Changing an antibody's interface with a DUF910 family protein

The starting design is an antibody Fv with no reliably predicted position on its target, a DUF910 family protein from Bacillota. Every structure and every shift in binding described here is computed, not measured.

Target sequence: MTYFELQQLLKQYHTFIYTGDKCGDLDLIQTEIKELYQLGLIDEKIYRDANITIMQERRIEKLKRTQ

Starting design: VH: QVQLVQSGAEVKKPGASVKVSCKASGYTFTDYFIHWVRQAPGQGLEWMGYINSLVGQTSYHQNFKDRVTMTRDTSISTAYMELSRLRSDDTAVYYCARESFEFESDDSLDIWGQGTTVTVSS VL: DIVMSQSPSSLSASVGDRVTITCKSSQSLGGEGGLYYPLAWYQQKPGKSPKLLIYWADSLESGVPDRFSGSGSGTDFTLTISSLQPEDFATYYCQQHYDGRTFGQGTKLEIK

This is the structural model for those sequences.
């Protein structure tokens, strides 16, 4: 799952997250994905793929913030 | 002190059923999923499935799908695993484990019950 | 199922040794980018339940000593104990959580 596909998934649930801080956005996205999974609205495979994307994007952003 | 406490050892005959309980304490039971994992004597760990503690949705490994039922009672913070049509090769220690929802350690099994020995013999 | 193959199956070592245990998956565990992998390591002592050591291939669980470390990518993963302590003699399991959950067969670490 790409980050764009993750954003499209959230849009299906009327969620749009863009605060201007990528790490803050990823925290909110992860919270929303956990709620959807916990409520049984997305399955285990979708939840896992979303988490992998979130974790990878978080590490990419962390690397951008270092020289 | 977050913990999972399981019911006591069981001895069963082939063809019977067993129901193991797993009581949670020290955390909000409905915030975390409960997985079941078994270990035959001298063998490794085998994942059986999970239950969503909040809504009761389950997912079972296909090796157990026709014989396992996972349930919970949110009023007493307890998950259950029932295995039917027992065979001698179902003799194992059965563990419950909590799926982490911490941001960094998400999806890992961070808290385990003490295990329940189930012996199936004629 | 994704098969997880551990090596060695057993290992004898002395206190203070550096120990390496490997785990191979039957298919890649990561998506594109390859920076995080849904793989965990568990420690189990005789008569006890498993204990989480490492999550997401390389991240140390809270309360676990920093002599434990994880690494790897794609299909090849490693657990390393940098200086063995008496309490580290146990069986170690890797587990994938990419598609279902599958444990490796375990690696028994014994005192020499």

Numbering is sequential along each chain, with VH and VL marking the antibody's residues. Each mutant is made from, and compared with, the incumbent, the best design so far.

1. Is VH F101M a good idea or a bad idea for binding? Result: Neither, really; predicted binding holds steady. A flexible methionine replaces an aromatic ring in CDR-H3, but neither version settles convincingly on the target, so there are no contacts to compare. The starting design stays.

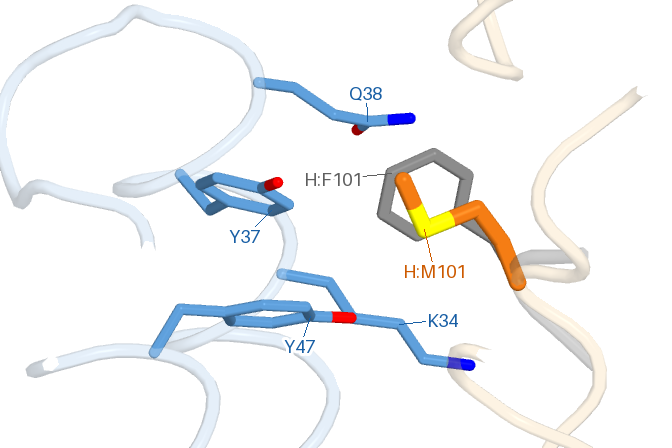
VH F101M, with the old side chain gray, the new one orange, and target Lys34, Tyr37, Gln38 and Tyr47 blue. Here and below, any dashes link polar atoms that lie close in one sampled model; the text counts only contacts that most of the models share.

2. Should we expect VH D106S to leave binding intact, or alter it? Result: Alter it, much for the better, in the prediction. The antibody now takes a definite pose, with Ser106 of CDR-H3 hydrogen bonding to target Asn51. A small, neutral hydroxyl may suit this spot because it is easier to bury than a carboxylate. This mutant becomes the incumbent.

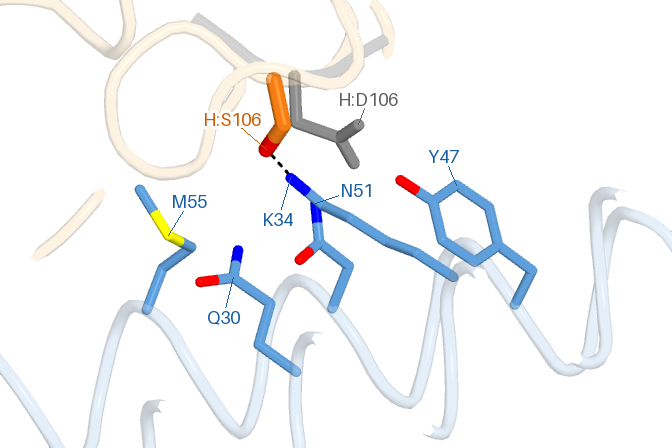
VH D106S with target Gln30, Lys34, Tyr47, Asn51 and Met55.

3. Which label fits VH F101L: beneficial, detrimental or neutral? Result: Detrimental, with a large predicted loss. VH Phe101 lies against target Lys34, Tyr37 and Gln38, and its backbone bonds to Lys34. Leucine keeps only the packing with Lys34, and the salt bridge from VH Glu99 to target Arg48 also goes. The branched side chain may fit this surface poorly.

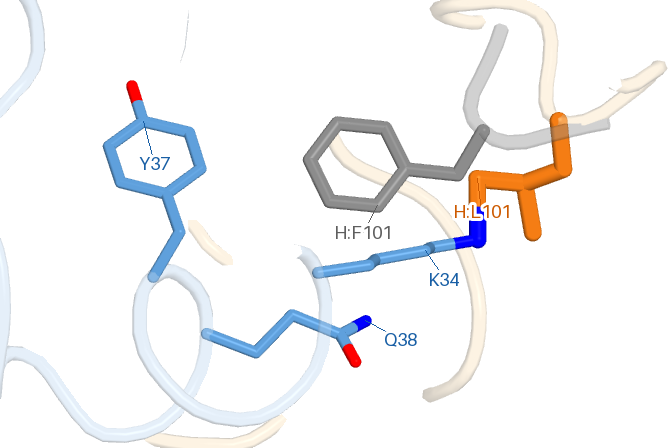
VH F101L with target Lys34, Tyr37 and Gln38.

4. VH F103Y with VL H97Y: good idea or bad? Result: Bad idea; predicted binding drops. VH Tyr103 gains a hydrogen bond to target Thr31 but stops packing against Gln30, while VL residue 97, in CDR-L3, only grazes target Arg48 in either form. VH Glu99 and Asp107 both lose their salt bridges to Arg48, a plausible cost that this pair cannot pin on either change.

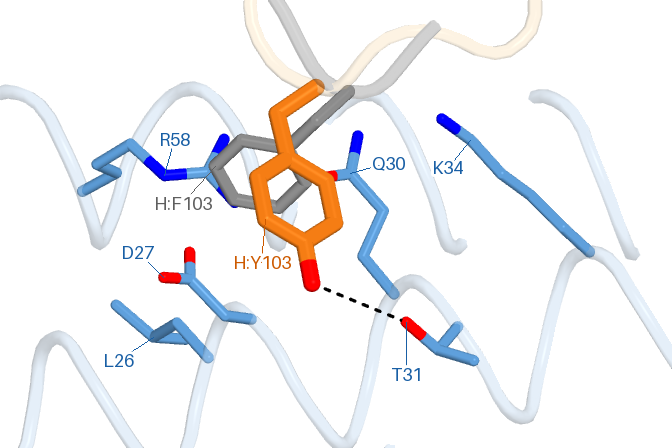
VH F103Y with target Asp27, Gln30 and Thr31.

5. Will VH F101W preserve binding or shift it? Result: Preserve it, according to the model. Tryptophan touches only target Lys34, but new hydrogen bonds form from VH Ser106 to target Lys34 and Tyr47, and from the VH Thr30 backbone to target Gln38. These may provide compensation that leucine lacks. The incumbent keeps phenylalanine.

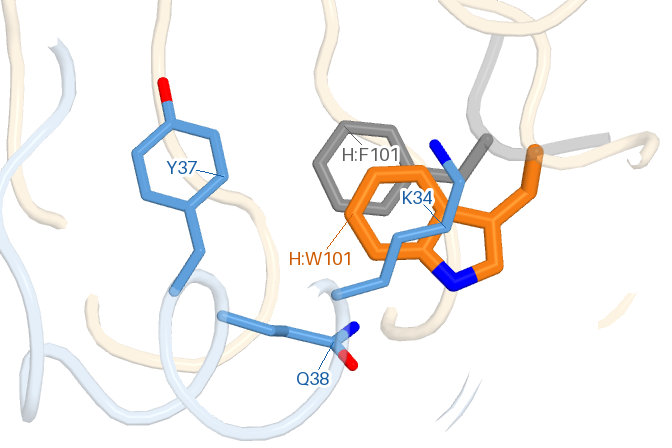
VH F101W with target Lys34, Tyr37 and Gln38.

6. Is VH F103E beneficial, detrimental or neutral? Result: Neutral for predicted affinity. Glutamate brings a like charge near target Asp27, yet it still packs there, keeps the backbone hydrogen bond to target Gln30 and adds one to Arg58. The gain may offset the repulsion. The change is not kept.

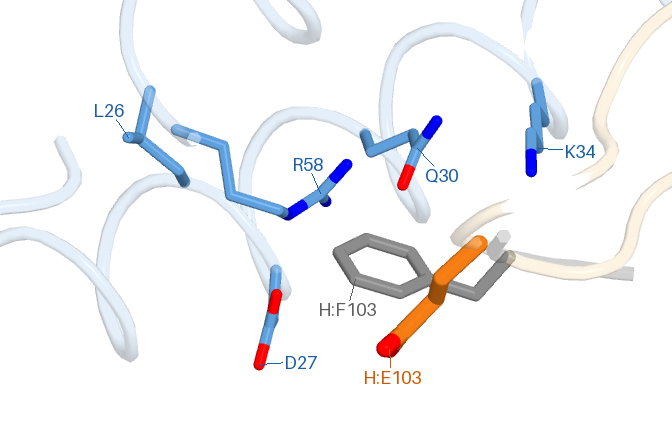
VH F103E with target Asp27, Gln30 and Arg58.

7. How about VH D107Y, good idea or bad? Result: Bad idea; predicted binding falls sharply. VH Asp107 hydrogen bonds to target Tyr47 and Asn51 and forms a salt bridge with Arg48. With tyrosine, the antibody can no longer be placed reliably. Losing that network while adding a bulky ring is probably too disruptive.

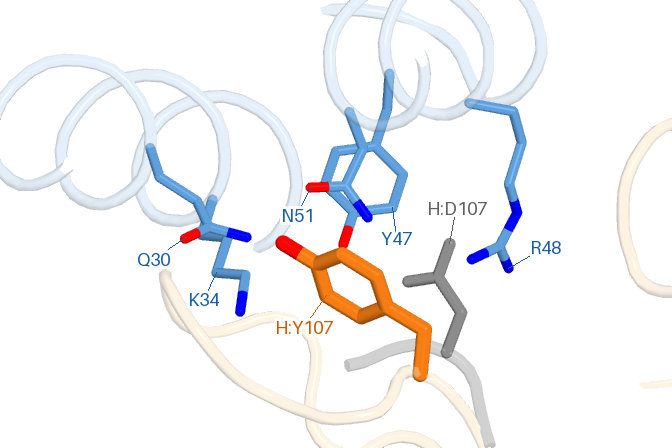
VH D107Y laid onto the incumbent's pose, with target Tyr47, Arg48 and Asn51.

8. Should VL Y36D leave binding as it is, or move it? Result: Move it, for the better, in the model. In CDR-L1, Tyr36 rests against target Met55, Gln56 and Arg59. Aspartate still packs with Met55 and Arg59, makes a backbone hydrogen bond to Gln56 and adds a salt bridge to Arg59. That charge pairing likely explains the gain. The new incumbent carries VH D106S and VL Y36D.

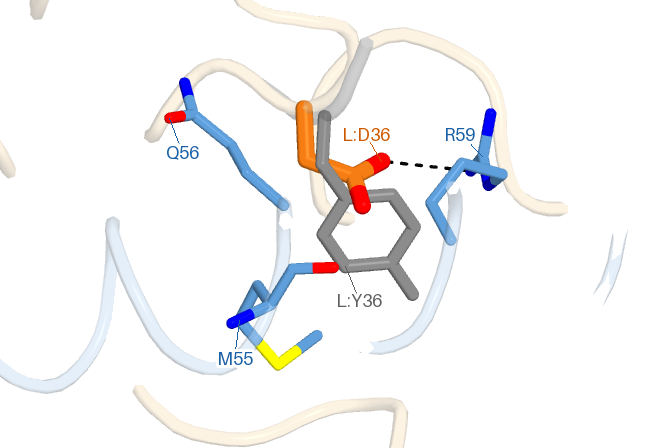
VL Y36D with target Met55, Gln56 and Arg59.

9. Which describes VH F103Y alone: beneficial, detrimental or neutral? Result: Neutral, as computed. Tyrosine preserves phenylalanine's contacts with target Asp27 and Gln30, and adds hydrogen bonds to Thr31 and, through its backbone, Arg58, without evident benefit. This casts suspicion on VL H97Y or the pairing in mutant 4, although the background now differs. Phenylalanine stays.

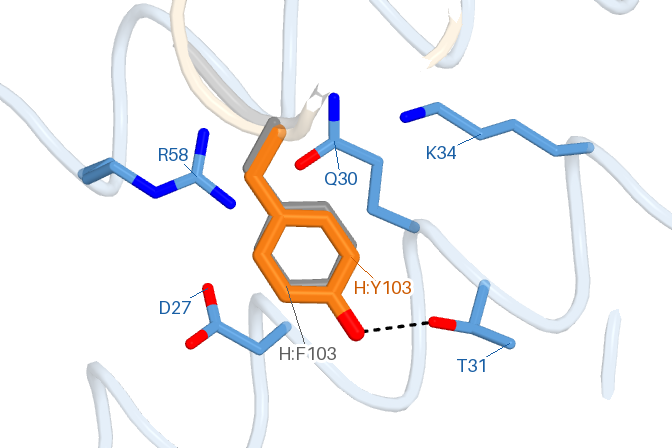
VH F103Y with target Asp27, Gln30, Thr31 and Arg58.

10. Is VH F103S a good idea or a bad one? Result: A bad one; modelled binding weakens. Serine holds the backbone bond to target Gln30 but gives up the packing against Asp27 and Gln30. Since tyrosine and glutamate are both tolerated, reach seems to matter more here than aromatic character.

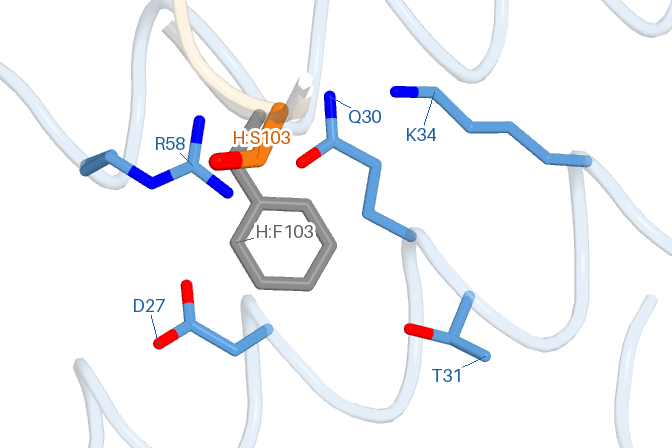
VH F103S with target Asp27, Gln30 and Thr31.

11. Would you expect VH E102T to leave binding intact or alter it? Result: Alter it, with predicted binding far weaker. This CDR-H3 position keeps its backbone hydrogen bond to target Lys34, while VH Leu54 loses touch with target Gln38. The contacts do not explain so large a drop.

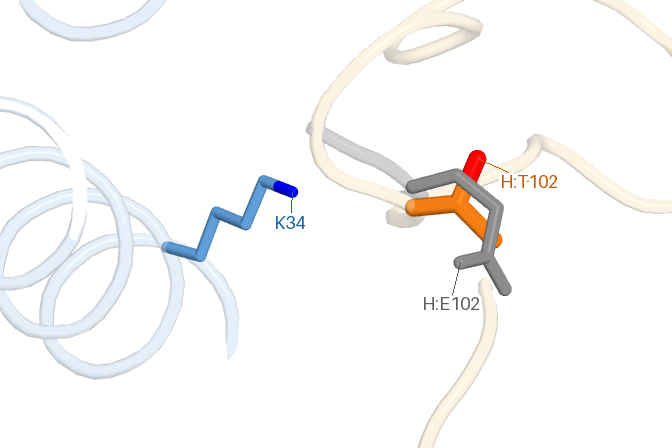
VH E102T with target Lys34.

12. Beneficial, detrimental or neutral: where does VH E104D with VH D107L belong? Result: Strongly detrimental in the prediction. Shortening VH Glu104 removes its salt bridge to target Lys62. VH Leu107 lies against target Tyr47 and Arg48 but cannot make aspartate's polar bonds, and VH Glu99 also loses its bridge to Arg48. Lost charge pairing is a likely cause, though neither change is tested alone.

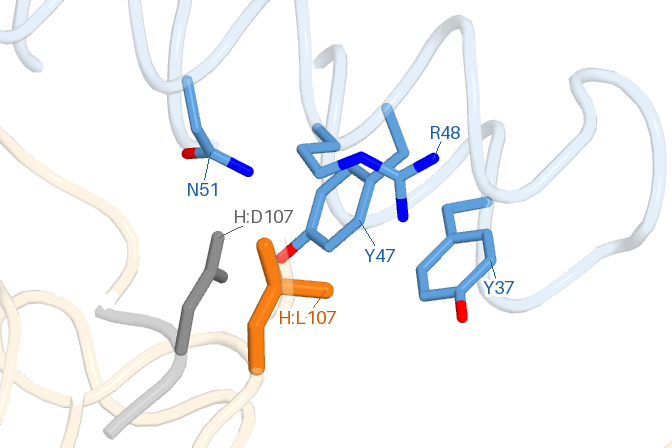
VH D107L with target Tyr37, Tyr47, Arg48 and Asn51.

13. VH D107S plus VL H97R: good idea or bad? Result: Bad idea; computed affinity drops steeply. VH Ser107 makes no lasting target contact in place of aspartate's network, and VL Arg97, like histidine, only brushes target Arg48. The VH Glu99 bridge to Arg48 disappears too. Removing an acid while adding a positive charge near that arginine may be unfavorable.

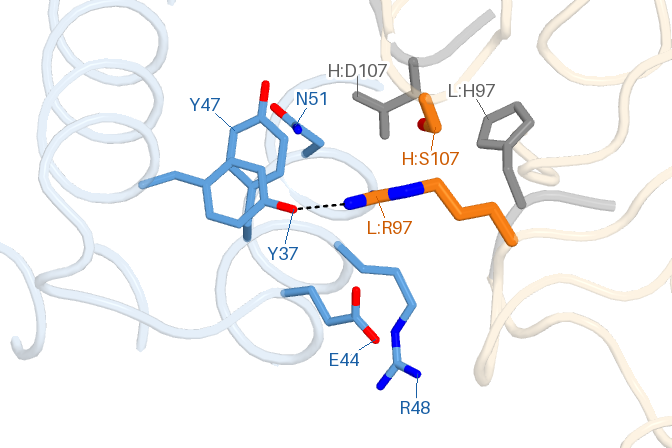
VH D107S and VL H97R with target Glu44, Tyr47, Arg48 and Asn51.

14. Should VH F101M with VH D107L leave binding intact, or shift it? Result: Shift it, toward stronger predicted binding. VH Met101 keeps the backbone bond to target Lys34 and narrows its packing to Tyr37. VH Leu107 trades polar bonds for packing across target Glu44, Tyr47 and Arg48. The pose moves: VH Tyr50 releases target Tyr37 and Glu44, and VH Glu99 bonds to Tyr37 despite nearing the acidic Glu44. Neither change accompanies a gain in mutants 1 or 12, so the benefit may depend on this new fit. Both join the incumbent.

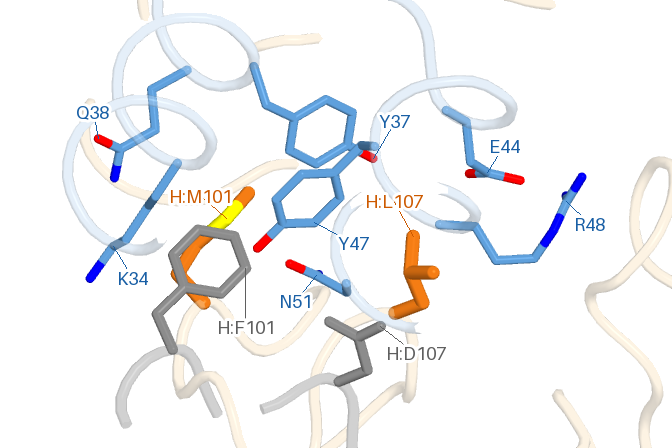
VH F101M and D107L with target Lys34, Tyr37, Glu44, Tyr47 and Arg48.

15. What label suits VL W56M: beneficial, detrimental or neutral? Result: Neutral, by prediction. Trp56 of CDR-L2 leans on target Ile52 and Met55, whereas methionine finds no stable contact. That packing appears dispensable, perhaps because VL Asp36 also reaches this patch. The incumbent retains tryptophan.

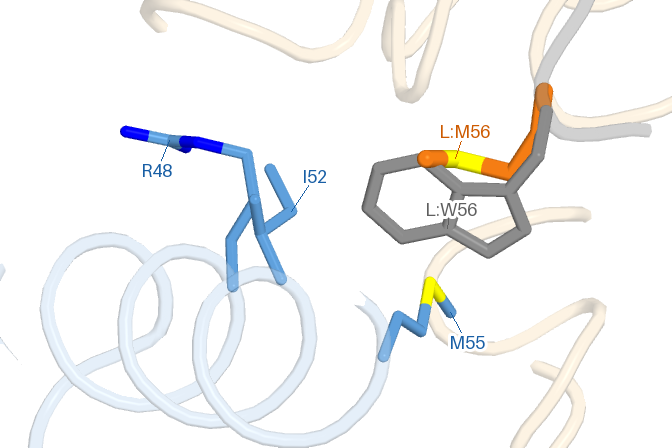
VL W56M with target Arg48, Ile52 and Met55.

16. Is VH E99Q with VH M101Q a good idea or a bad one? Result: Bad idea; expected affinity declines. VH Gln99 keeps the hydrogen bond to target Tyr37 and removes the like charge near Glu44. However, neither glutamine packs against Tyr37, and VH Gln101 loses the backbone bond to target Lys34, resting against it instead. These losses seem to outweigh the relieved repulsion.

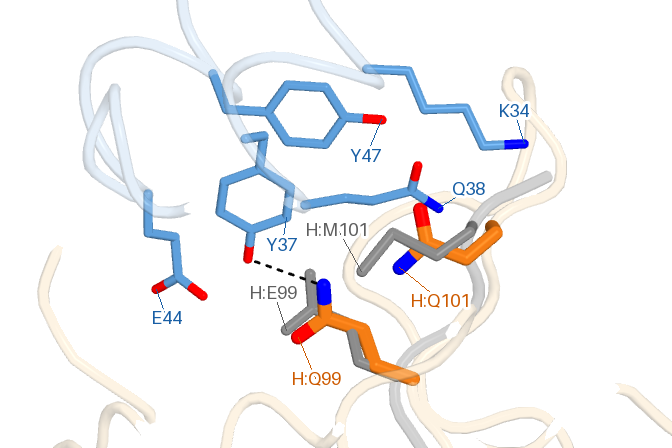
VH E99Q and M101Q with target Lys34, Tyr37 and Glu44.

17. Will VH L54K with VH L107D preserve binding or alter it? Result: Alter it, for the worse, in the model. Lys54 of CDR-H2 packs against target Gln38, which leucine hardly reaches. VH Asp107 regains its bonds to target Tyr47, Arg48 and Asn51, and the pose shifts, with VH Tyr50 replacing VH Glu99 at target Tyr37. Restored polar bonds thus need not mean a better design, though either change could be responsible.

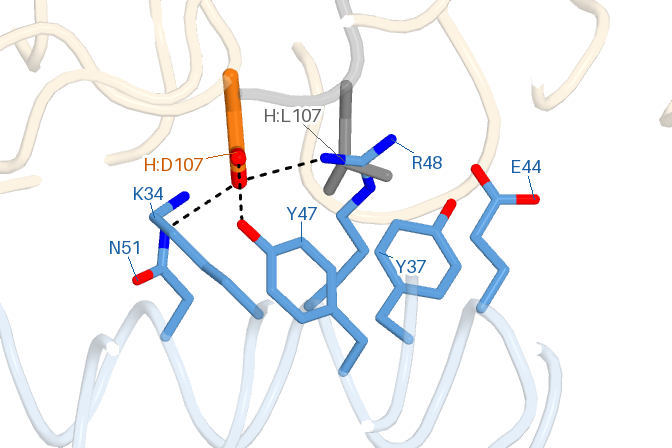
VH L107D with target Glu44, Tyr47, Arg48 and Asn51.

18. Is VH H35N with VH S106D beneficial, detrimental or neutral? Result: Detrimental, by a wide predicted margin. In CDR-H1, Asn35 loses histidine's faint contact with target Glu44. VH Asp106 still bonds to target Asn51 and adds a bond to Tyr47, but packing is lost between VH Phe33 and target Gln38, and between VH Glu99 and target Tyr37. A cost for burying aspartate would agree with mutant 2, though H35N may contribute.

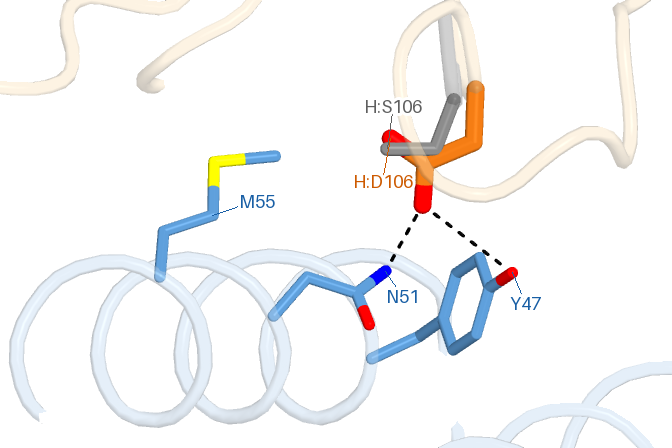
VH S106D with target Tyr47, Asn51 and Met55.

The best design overall is mutant 14, carrying VH F101M, D106S and D107L with VL Y36D. It has a confidently modelled interface and is predicted to bind far better than the start.

Final design: VH: QVQLVQSGAEVKKPGASVKVSCKASGYTFTDYFIHWVRQAPGQGLEWMGYINSLVGQTSYHQNFKDRVTMTRDTSISTAYMELSRLRSDDTAVYYCARESMEFESSLSLDIWGQGTTVTVSS VL: DIVMSQSPSSLSASVGDRVTITCKSSQSLGGEGGLDYPLAWYQQKPGKSPKLLIYWADSLESGVPDRFSGSGSGTDFTLTISSLQPEDFATYYCQQHYDGRTFGQGTKLEIK

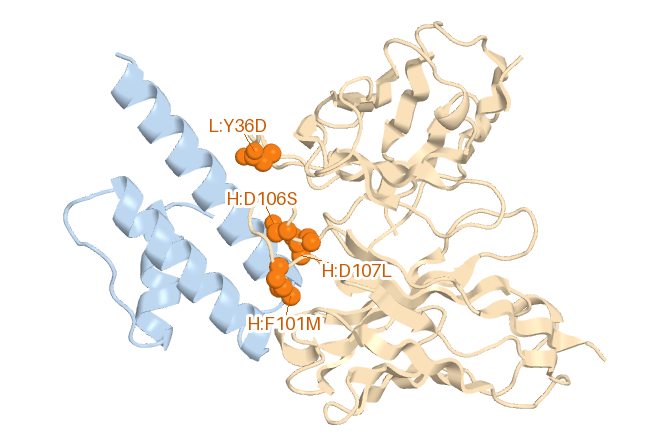
The whole final complex, with the target pale blue, the binder pale orange and side chains that differ from the start as orange spheres.

The predictions favor a binder that lays CDR-H3 across the target's helices. They prefer a small, neutral serine at VH 106, facing target Asn51, and methionine at VH 101 together with leucine at VH 107, covering target Tyr37, Glu44, Tyr47 and Arg48. In the earlier pose, VH 103 needs a side chain long enough to pack; in the final one, its phenylalanine meets target Gln30, Asn51, Ile54 and Met55. The light chain supplies complementary charges, with VL Asp36 facing target Arg59 and VL Arg101 facing target Glu44.

The predictions disfavor aspartate at VH 106 and, where tested, leucine at VH 101, threonine at VH 102, serine at VH 103 and tyrosine at VH 107. On the weaker evidence of paired changes, they also favor keeping VH Glu99, VH Glu104 and VL His97. Throughout, an added hydrogen bond is a poor guide by itself, so weigh it against what the rest of the interface gives up.